Researcher: The site on the bacterial transcriptional repressor SdpR is a largely nonpolar loop between helices, with few charges to pair. How can an antibody Fv grip it?

The target is MKPGGYEVAASARLDATFLALADPTRRAILARLALGEASVMELAAPFTMSQPAISKHLKVLERAGLVRVGQDAQRRPRRLDGEALQAASVWIEKCRAEWEANYQRLDRLLAALQRGERPGGRAPRKTSPRARR

The starting Fv is VH: QVQLVESGGGLVQPGRSLRLSCAASGFTFSDHSMHWVRQVPGKGLEWVSGINPEDGRKVYADFVKGRFTIARDNAKNSLFLQMNSLRAEDTALYYCAKADDDDPLKPARMDVWGQGTTVTVSS VL: AIQMTQSPSSLSASVGDRVTITCRTSQTVYIFVNWYQQKPGKAPKLLIYDASNLQSGVPSRFSGSGYGTDFTLTISSLQPEDFATYFCQQGLFNPLAFGQGTKVEIK

In silico complex, binder last:
Amino acid sequence: MKPGGYEVAASARLDATFLALADPTRRAILARLALGEASVMELAAPFTMSQPAISKHLKVLERAGLVRVGQDAQRRPRRLDGEALQAASVWIEKCRAEWEANYQRLDRLLAALQRGERPGGRAPRKTSPRARR
Amino acid sequence: QVQLVESGGGLVQPGRSLRLSCAASGFTFSDHSMHWVRQVPGKGLEWVSGINPEDGRKVYADFVKGRFTIARDNAKNSLFLQMNSLRAEDTALYYCAKADDDDPLKPARMDVWGQGTTVTVSS
Amino acid sequence: AIQMTQSPSSLSASVGDRVTITCRTSQTVYIFVNWYQQKPGKAPKLLIYDASNLQSGVPSRFSGSGYGTDFTLTISSLQPEDFATYFCQQGLFNPLAFGQGTKVEIK
């Protein structure tokens, strides 16, 4: 990544996305939008929160880049914006993949030690693999 | 101290009407969702209706079928339930309940309940 | 409307017992299940909100857990004042719904 404003802006966007996702009410709203777009009125109808409360949540989600307003000027439907979700998913998957790769390296090392491939000549120790997390 | 006091229950014949009232005190009534919940003696709780503070949105259980109307008067700190076309199965203890949402952005939960007012519908 | 099913419908237990009550919803309500206690002749009292949060003034022997469709209320060491009926309730979607209740009786 290039240093400067681009890297700061990308980090700030990711922070906003995770901050918006750290609310179970907003996650419930996003799950509903995953099934299809909705106007504020349509979105609020099944929820117990008021229409103004839903609108406030949607503003947070829009500023985080998780939701956008669609093209129907009268209904102003809200829809998921996949780019912010994808950025968060990519970061999470990177962490998971690095953890998996390190576990596989350890697993290969332990297998080699069990076959007696130790340079020091000590009897190999048997170890149990840790449960994957 | 938060209090909810229901009134207006009584004995009424099928097909007639009653209006329940709930007097609220000890909190900013206009900031909170309010609910009616009923209970047949020895049976479970059954949500009847709710009303939101900000948009005044009214919602009803399916069994209401347009027979009941919830209303609030924020100037008088009062909640109402107009019950029309009453049936024997509407016989119950009716509770007034306040939502515990200091933040109106959160889903409903009912932290304060009144003691209830009894509605008996029989010939 | 969301169906809410509690198990068991009733149970008998002794003072000091660990009691577990479950609540299943017909669709996901995420964390938004509340638990209420009701003693005979009294109004319901909020115990747990949003699956796991203890309401102010409620003893720490009460706890809750769950996500999605499966929720649990636990009383770690039953006390004499805990013999009551317990109800789960989902608060996310209209119309609101209660479970049918679980009566906890002295053995």
């Amino acid at each position: 990544m290039k240093p400067g404003g681009y890297e700061v802006a990308a980090s700030a966007r990711l922070d906003a996305t995770f901050l918006a996702l750290a609310d179970p009410t907003r996650r419930a709203i996003l799950a509903r939008l995953a099934l299809g777009e909705a106007s504020v009125m349509e979105l609020a109808a099944p929820f117990t929160m008021s229409q103004p409360a839903i609108s406030k949540h949607l503003k947070v989600l829009e500023r985080a880049g998780l939701v956008r307003v669609g093209q129907d000027a009268q209904r102003r439907p809200r829809r998921l914006d996949g780019e912010a979700l994808q950025a968060a998913s990519v970061w999470i998957e990177k962490c998971r993949a690095e953890w998996e790769a390190n576990y596989q390296r350890l697993d290969r090392l332990l297998a080699a030690l069990q076959r007696g491939e130790r340079p020091g000549g000590r009897a190999p120790r048997k170890t149990s693999p840790r449960a994957r997390r | 101290q938060v209090q909810l006091v229901e009134s207006g229950g009584g004995l009424v014949q099928p097909g007639r009407s009653l209006r329940l009232s709930c007097a609220a005190s000890g909190f900013t009534f206009s900031d909170h969702s309010m609910h009616w919940v009923r209970q047949v003696p020895g049976k479970g709780l059954e949500w009847v209706s709710g009303i939101n503070p900000e948009d005044g949105r009214k919602v009803y259980a399916d069994f209401v079928k347009g027979r009941f109307t919830i209303a609030r008067d924020n100037a008088k700190n009062s909640l109402f339930l107009q019950m029309n076309s009453l049936r024997a199965e509407d016989t119950a203890l009716y509770y007034c309940a306040k939502a515990d949402d200091d933040d109106p952005l959160k889903p409903a939960r009912m932290d304060v309940w009144g003691q209830g007012t009894t509605v008996t519908v029989s010939s | 409307a969301i169906q809410m099913t509690q198990s068991p419908s009733s149970l008998s237990a002794s003072v000091g017992d660990r009691v577990t009550i479950t609540c299943r919803t017909s669709q996901t309500v995420y964390i938004f299940v509340n638990w209420y206690q009701q003693k005979p002749g009294k109004a319901p009292k909020l115990l747990i909100y949003d699956a796991s949060n203890l309401q102010s003034g409620v003893p720490s022997r009460f706890s809750g857990s769950g996500y999605g469709t499966d929720f649990t209320l636990t009383i770690s060491s039953l006390q004499p004042e805990d013999f009551a009926t317990y109800f789960c309730q989902q608060g996310l979607f209209n119309p609101l719904a209660f479970g049918q209740g679980t009566k906890v009786e002295i053995k």

H: and L: mark the antibody's heavy and light chains, each numbered sequentially; unprefixed residues are the target's.

Modeller: All structures and binding changes here are computed, and none is confirmed by measurement.

Researcher: With L:tyrosine 30 to lysine and L:phenylalanine 93 to tyrosine, does the antibody attach better?

Modeller: No, it is predicted to attach far less well. L:Tyr30 lies against Ala28 and Ala31, and L:Phe93 against Pro46 and Phe47. The variant has no reliable pose, though a charge seems ill suited to those alanines.

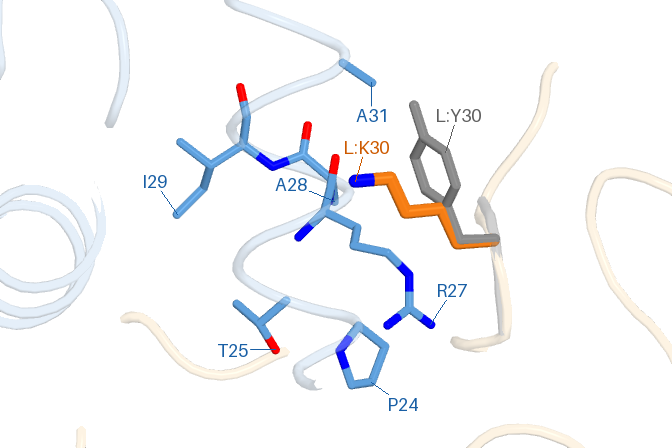
L:tyrosine 30 to lysine, overlaid on the parent's pose near Ala28 and Ala31, with the old side chain gray, the new orange and the target blue. Each close-up shows one of several predicted models, with close polar atoms joined by dashes; a bond that most other predictions lack is treated as absent in the text.

Researcher: How does binding shift with H:leucine 105 to glycine and L:phenylalanine 32 to leucine?

Modeller: Downward, in the prediction. H:Leu105 covers Ala53, Lys56 and His57, with a backbone hydrogen bond to His57; glycine only grazes Thr25 and His57. L:Leu32 keeps Pro24 but loses Thr25. Either loss of bulk could be responsible.

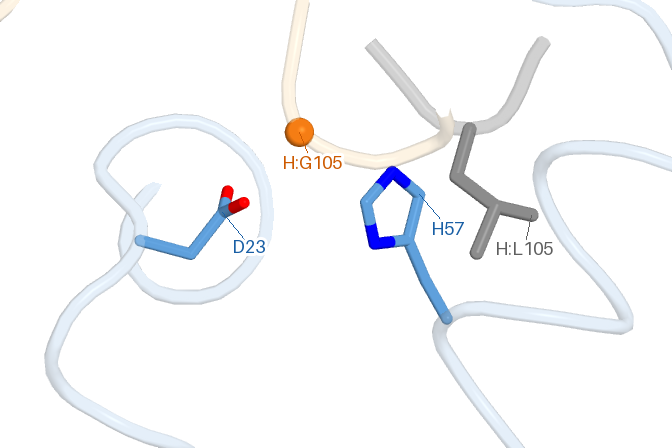
H:leucine 105 to glycine near Asp23 and His57, with the parent overlaid on the new pose.

Researcher: True or false: H:asparagine 52 to isoleucine with L:phenylalanine 32 to arginine favors binding.

Modeller: False; the pair is predicted to disfavor it strongly, leaving no dependable pose. H:Asn52 rests on Ser50, and L:Phe32 on Pro24 and Thr25. Both substitutions switch polarity, and their effects cannot be separated.

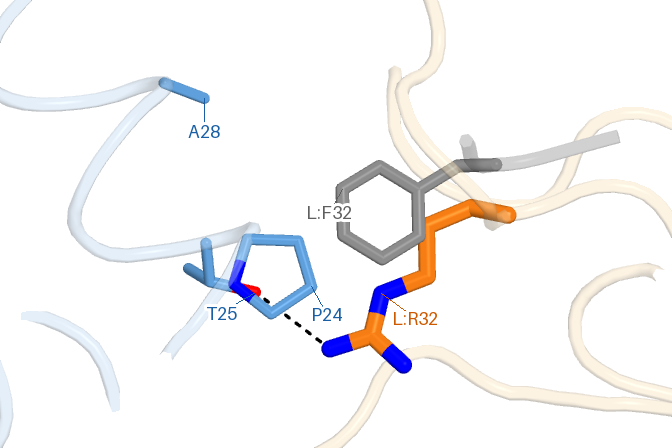
L:phenylalanine 32 to arginine beside Pro24, Thr25 and Ala28.

Researcher: Is L:tyrosine 30 to phenylalanine with L:phenylalanine 93 to tyrosine likely to harm binding?

Modeller: No, it is predicted to help, and this becomes the parent sequence. L:Phe30 keeps both alanines and adds Arg27, while L:Tyr93 still covers Pro46 and Phe47. Neither earns the credit alone, but since L:Tyr93 is tolerated here, lysine probably caused the earlier drop.

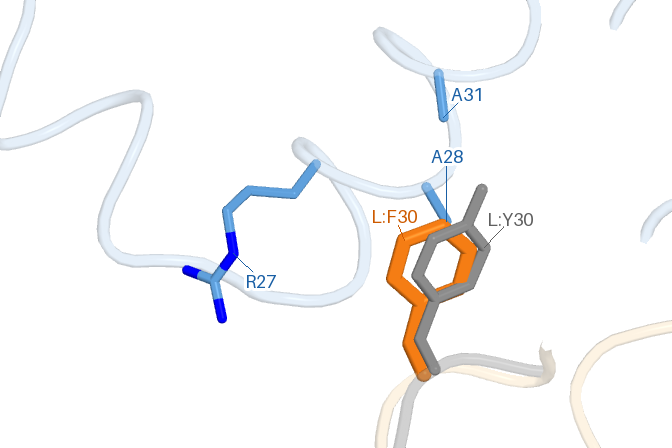
L:tyrosine 30 to phenylalanine beside Arg27, Ala28 and Ala31.

Researcher: What do you expect L:asparagine 94 to methionine to do to binding strength?

Modeller: Probably nothing, so the parent sequence stays. Methionine gives up asparagine's hydrogen bond to the Phe47 backbone, but retains the main-chain bond to Pro46 and the packing on Thr48, which apparently suffice.

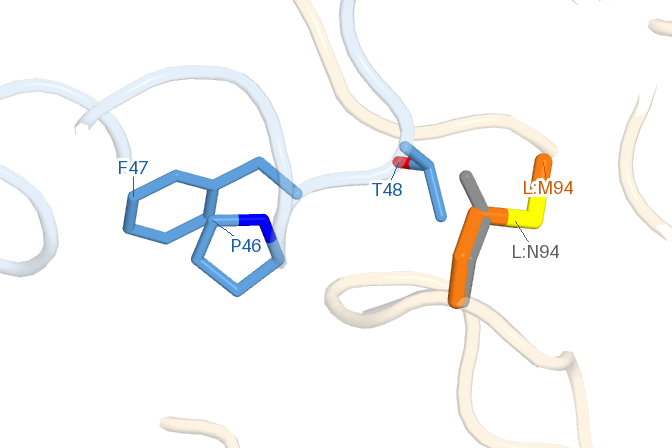
L:asparagine 94 to methionine beside Pro46, Phe47 and Thr48.

Researcher: Does H:alanine 108 to tyrosine improve attachment?

Modeller: No, it is modelled as about the same and is not kept. Alanine's backbone hydrogen bond to Thr48 gives way to tyrosine packing on that residue, seemingly an even trade.

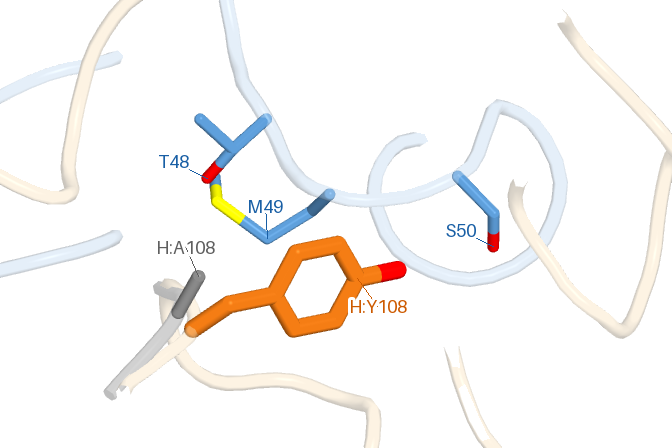
H:alanine 108 to tyrosine beside Thr48, Met49 and Ser50.

Researcher: Which way does binding move with H:arginine 57 to isoleucine and L:phenylalanine 32 to arginine?

Modeller: Sharply downward in the model, with no trustworthy pose. H:Arg57 hydrogen-bonds to the backbone of Ala44, Ala45 and Phe47, which isoleucine's side chain cannot do. However, L:Arg32 also appears in an earlier large drop, so either may be at fault.

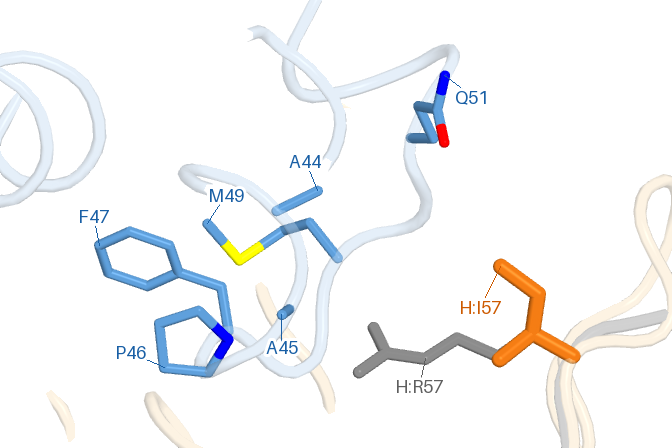
H:arginine 57 to isoleucine, overlaid on the parent's pose near Ala44, Ala45 and Phe47.

Researcher: True or false: H:glutamate 54 to isoleucine with H:proline 107 to arginine favors binding.

Modeller: False; predicted binding falls steeply. Isoleucine forfeits glutamate's hydrogen bond to Ser50. Arginine keeps proline's contact with Met49 and adds a hydrogen bond to Thr25, but H:Leu105 loses its bond to His57 and L:Leu92 leaves Met49. The new bond may not repay those losses.

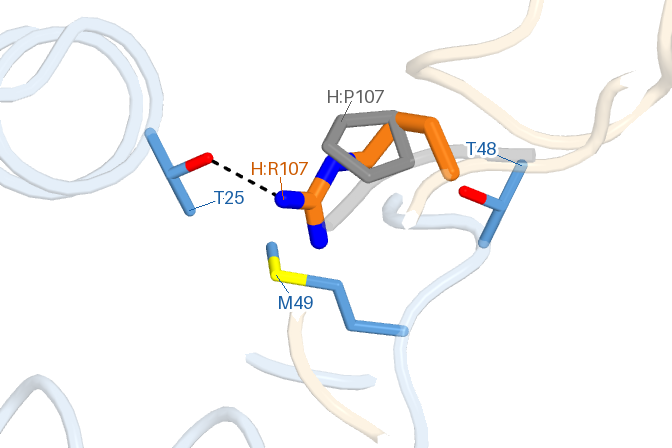
H:proline 107 to arginine beside Thr25, Thr48 and Met49.

Researcher: Is L:leucine 92 to alanine harmful?

Modeller: Yes, it is predicted to be very harmful, and no convincing pose remains. Leucine nestles among Ala28, Phe47 and Met49 while its backbone hydrogen-bonds to Thr48. Alanine probably leaves that hydrophobic patch unfilled and the backbone unsupported.

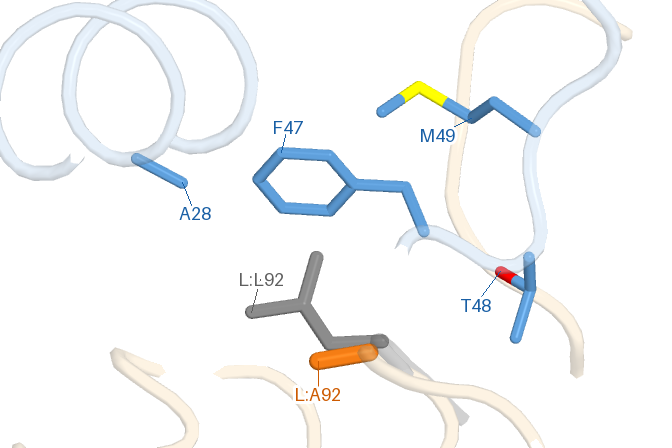
L:leucine 92 to alanine beside Ala28, Phe47, Thr48 and Met49.

Researcher: What should L:isoleucine 31 to lysine with L:asparagine 94 to arginine do to binding?

Modeller: Probably weaken it greatly; the model finds no settled pose. L:Ile31 touches Pro24, and L:Asn94 follows the loop from Pro46 to Thr48. Both substitutions bring charge to uncharged surfaces, and either could be costly.

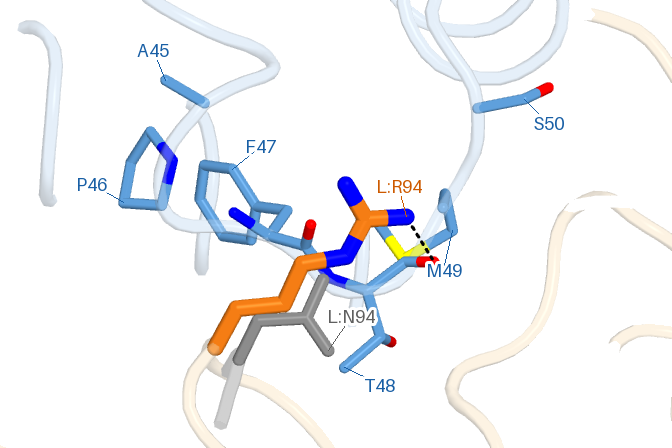
L:asparagine 94 to arginine beside Pro46, Phe47 and Thr48.

Researcher: Does the antibody attach better after H:proline 53 to tryptophan?

Modeller: Yes, it is predicted to, and this becomes the parent sequence. Neither residue touches the target consistently, but neighboring H:Glu54 and H:Asp55 gain packing on Ser50. The effect may be indirect, through the shape of this heavy-chain loop.

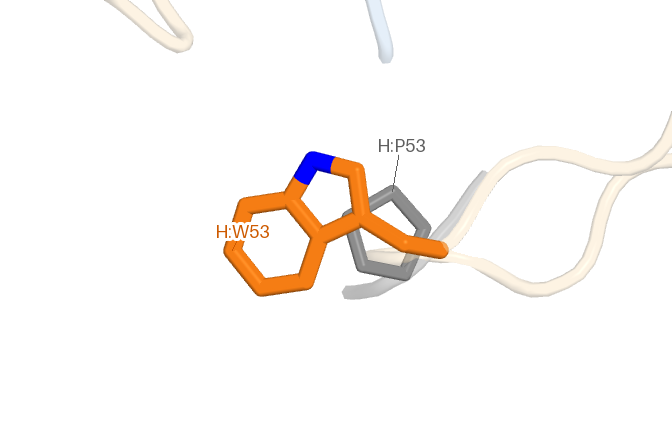
H:proline 53 to tryptophan, with no target residue close enough to draw.

Researcher: How does binding shift with H:arginine 57 to threonine?

Modeller: The computed shift is downward. In this parent, arginine bonds to the backbone of Ala44, Ala45, Phe47 and Met49, where a helix ends and exposed carbonyls suit its positive charge. Threonine makes no lasting contact, presumably being too short.

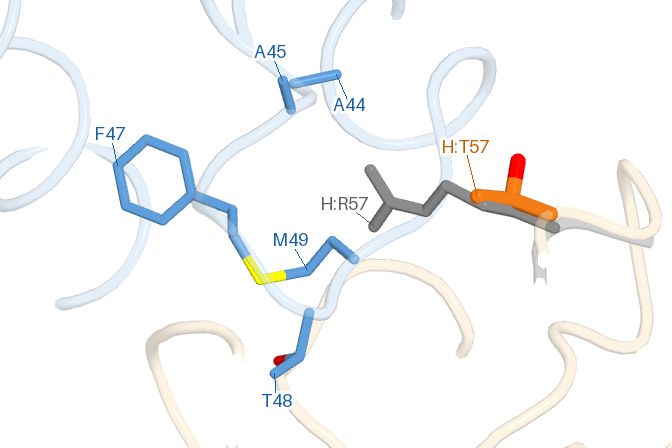
H:arginine 57 to threonine near Ala44, Ala45, Phe47 and Met49.

Researcher: True or false: L:phenylalanine 30 to leucine with L:leucine 92 to glutamine favors binding.

Modeller: False; the prediction is much worse, with no credible pose. The ring against Arg27 and Ala28 is gone, and a polar amide replaces the leucine beside Phe47 and Met49. The alanine variant makes L:Gln92 a suspect, though L:Leu30 may contribute.

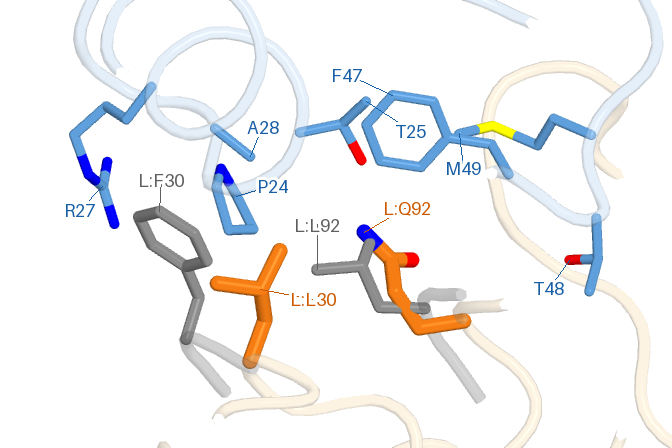
L:phenylalanine 30 to leucine and L:leucine 92 to glutamine near Arg27, Ala28, Phe47 and Met49.

Researcher: Is H:aspartate 55 to asparagine with L:asparagine 94 to serine likely to hurt?

Modeller: Yes, badly, by prediction. H:Asn55 loses aspartate's hydrogen bond to the Gln51 backbone and only brushes Ser50. L:Ser94 keeps the Pro46 bond but loses Phe47 and, unlike methionine, Thr48. Both changes are modest, yet each loosens contact with the target.

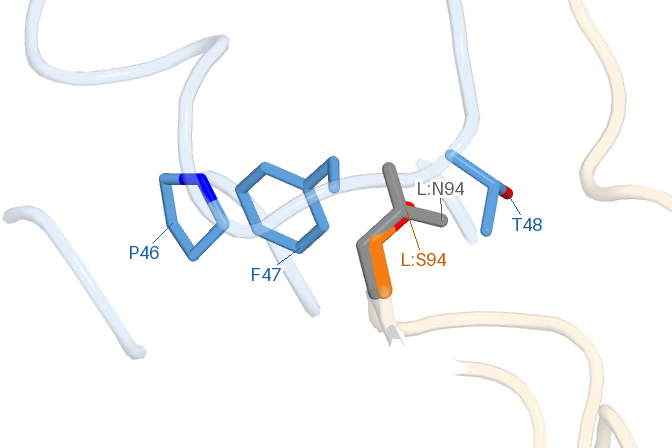
L:asparagine 94 to serine beside Pro46, Phe47 and Thr48.

Researcher: What do you expect from H:arginine 57 to phenylalanine?

Modeller: Probably much weaker binding. The backbone hydrogen bonds vanish, and the ring finds no stable contact. Together with threonine, this suggests that the position needs both reach and hydrogen-bond donors.

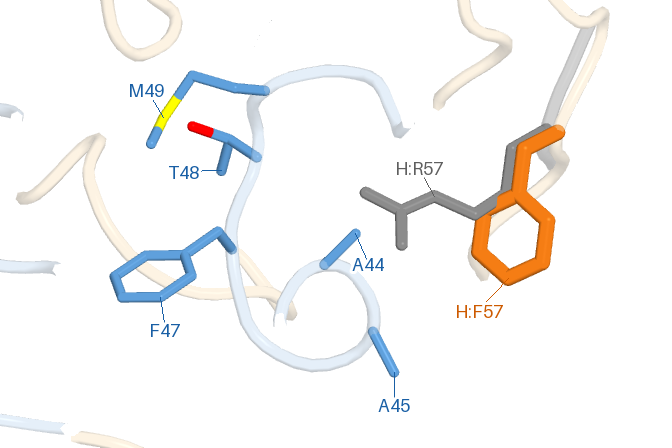
H:arginine 57 to phenylalanine near Ala44, Ala45, Phe47 and Met49.

Researcher: Is attachment better with H:proline 107 to alanine and L:isoleucine 31 to valine?

Modeller: No, it is predicted to be far poorer. Valine still meets Pro24, but alanine only skims Met49. H:Leu105 loses Lys56 and its bond to His57, and L:Leu92 loses Ala28. That bond disappears in both variants replacing H:Pro107, so proline may brace the loop, though neither isolates it.

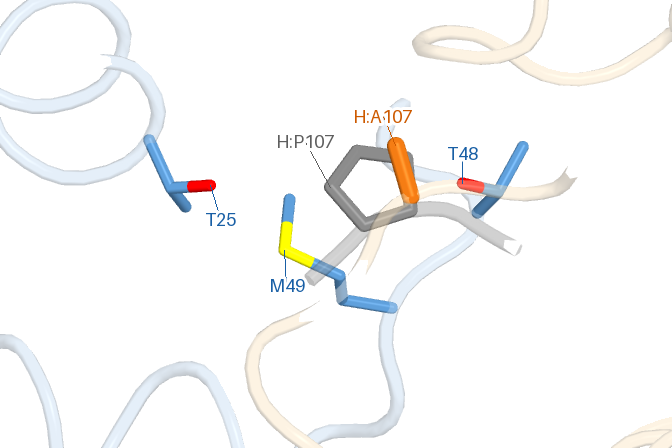
H:proline 107 to alanine near Thr25, Thr48 and Met49.

Researcher: Which design is best overall?

Modeller: The one carrying L:Phe30, L:Tyr93 and H:Trp53, which has a confidently modelled interface and is predicted to bind far better than the start.

Its sequence is VH: QVQLVESGGGLVQPGRSLRLSCAASGFTFSDHSMHWVRQVPGKGLEWVSGINWEDGRKVYADFVKGRFTIARDNAKNSLFLQMNSLRAEDTALYYCAKADDDDPLKPARMDVWGQGTTVTVSS VL: AIQMTQSPSSLSASVGDRVTITCRTSQTVFIFVNWYQQKPGKAPKLLIYDASNLQSGVPSRFSGSGYGTDFTLTISSLQPEDFATYFCQQGLYNPLAFGQGTKVEIK

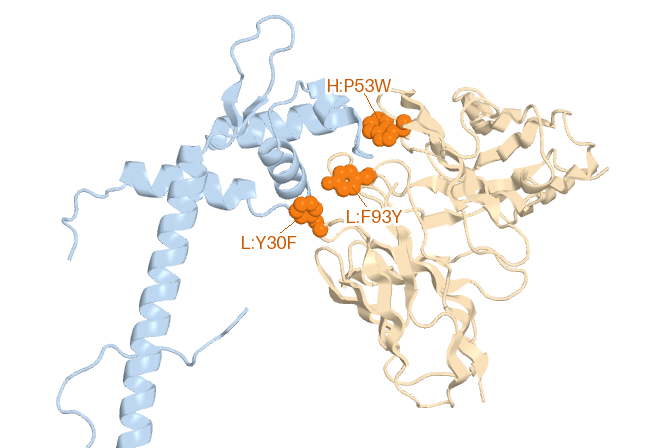
The final complex, with the target pale blue, the binder pale orange and the changed side chains as orange spheres.

Researcher: What does this target want from a binder?

Modeller: The predictions favor hydrogen bonds to the loop's backbone, flanked by hydrophobic packing. The clearest needs are a long donor, H:Arg57, at the helix end and a sizeable nonpolar side chain, L:Leu92, among Ala28, Phe47 and Met49. H:Trp53 appears to help indirectly.

Paired substitutions suggest, less firmly, keeping aromatic rings at L:30, L:32 and L:93, polar H:Glu54 and H:Asp55 by Ser50 and Gln51, and H:Leu105 and H:Pro107 against His57 and Met49. L:94 accepts methionine and H:108 tyrosine, without predicted gain. The results argue against shrinking the packing residues, removing arginine's hydrogen bonds, or placing positive charges on the light chain's contact face.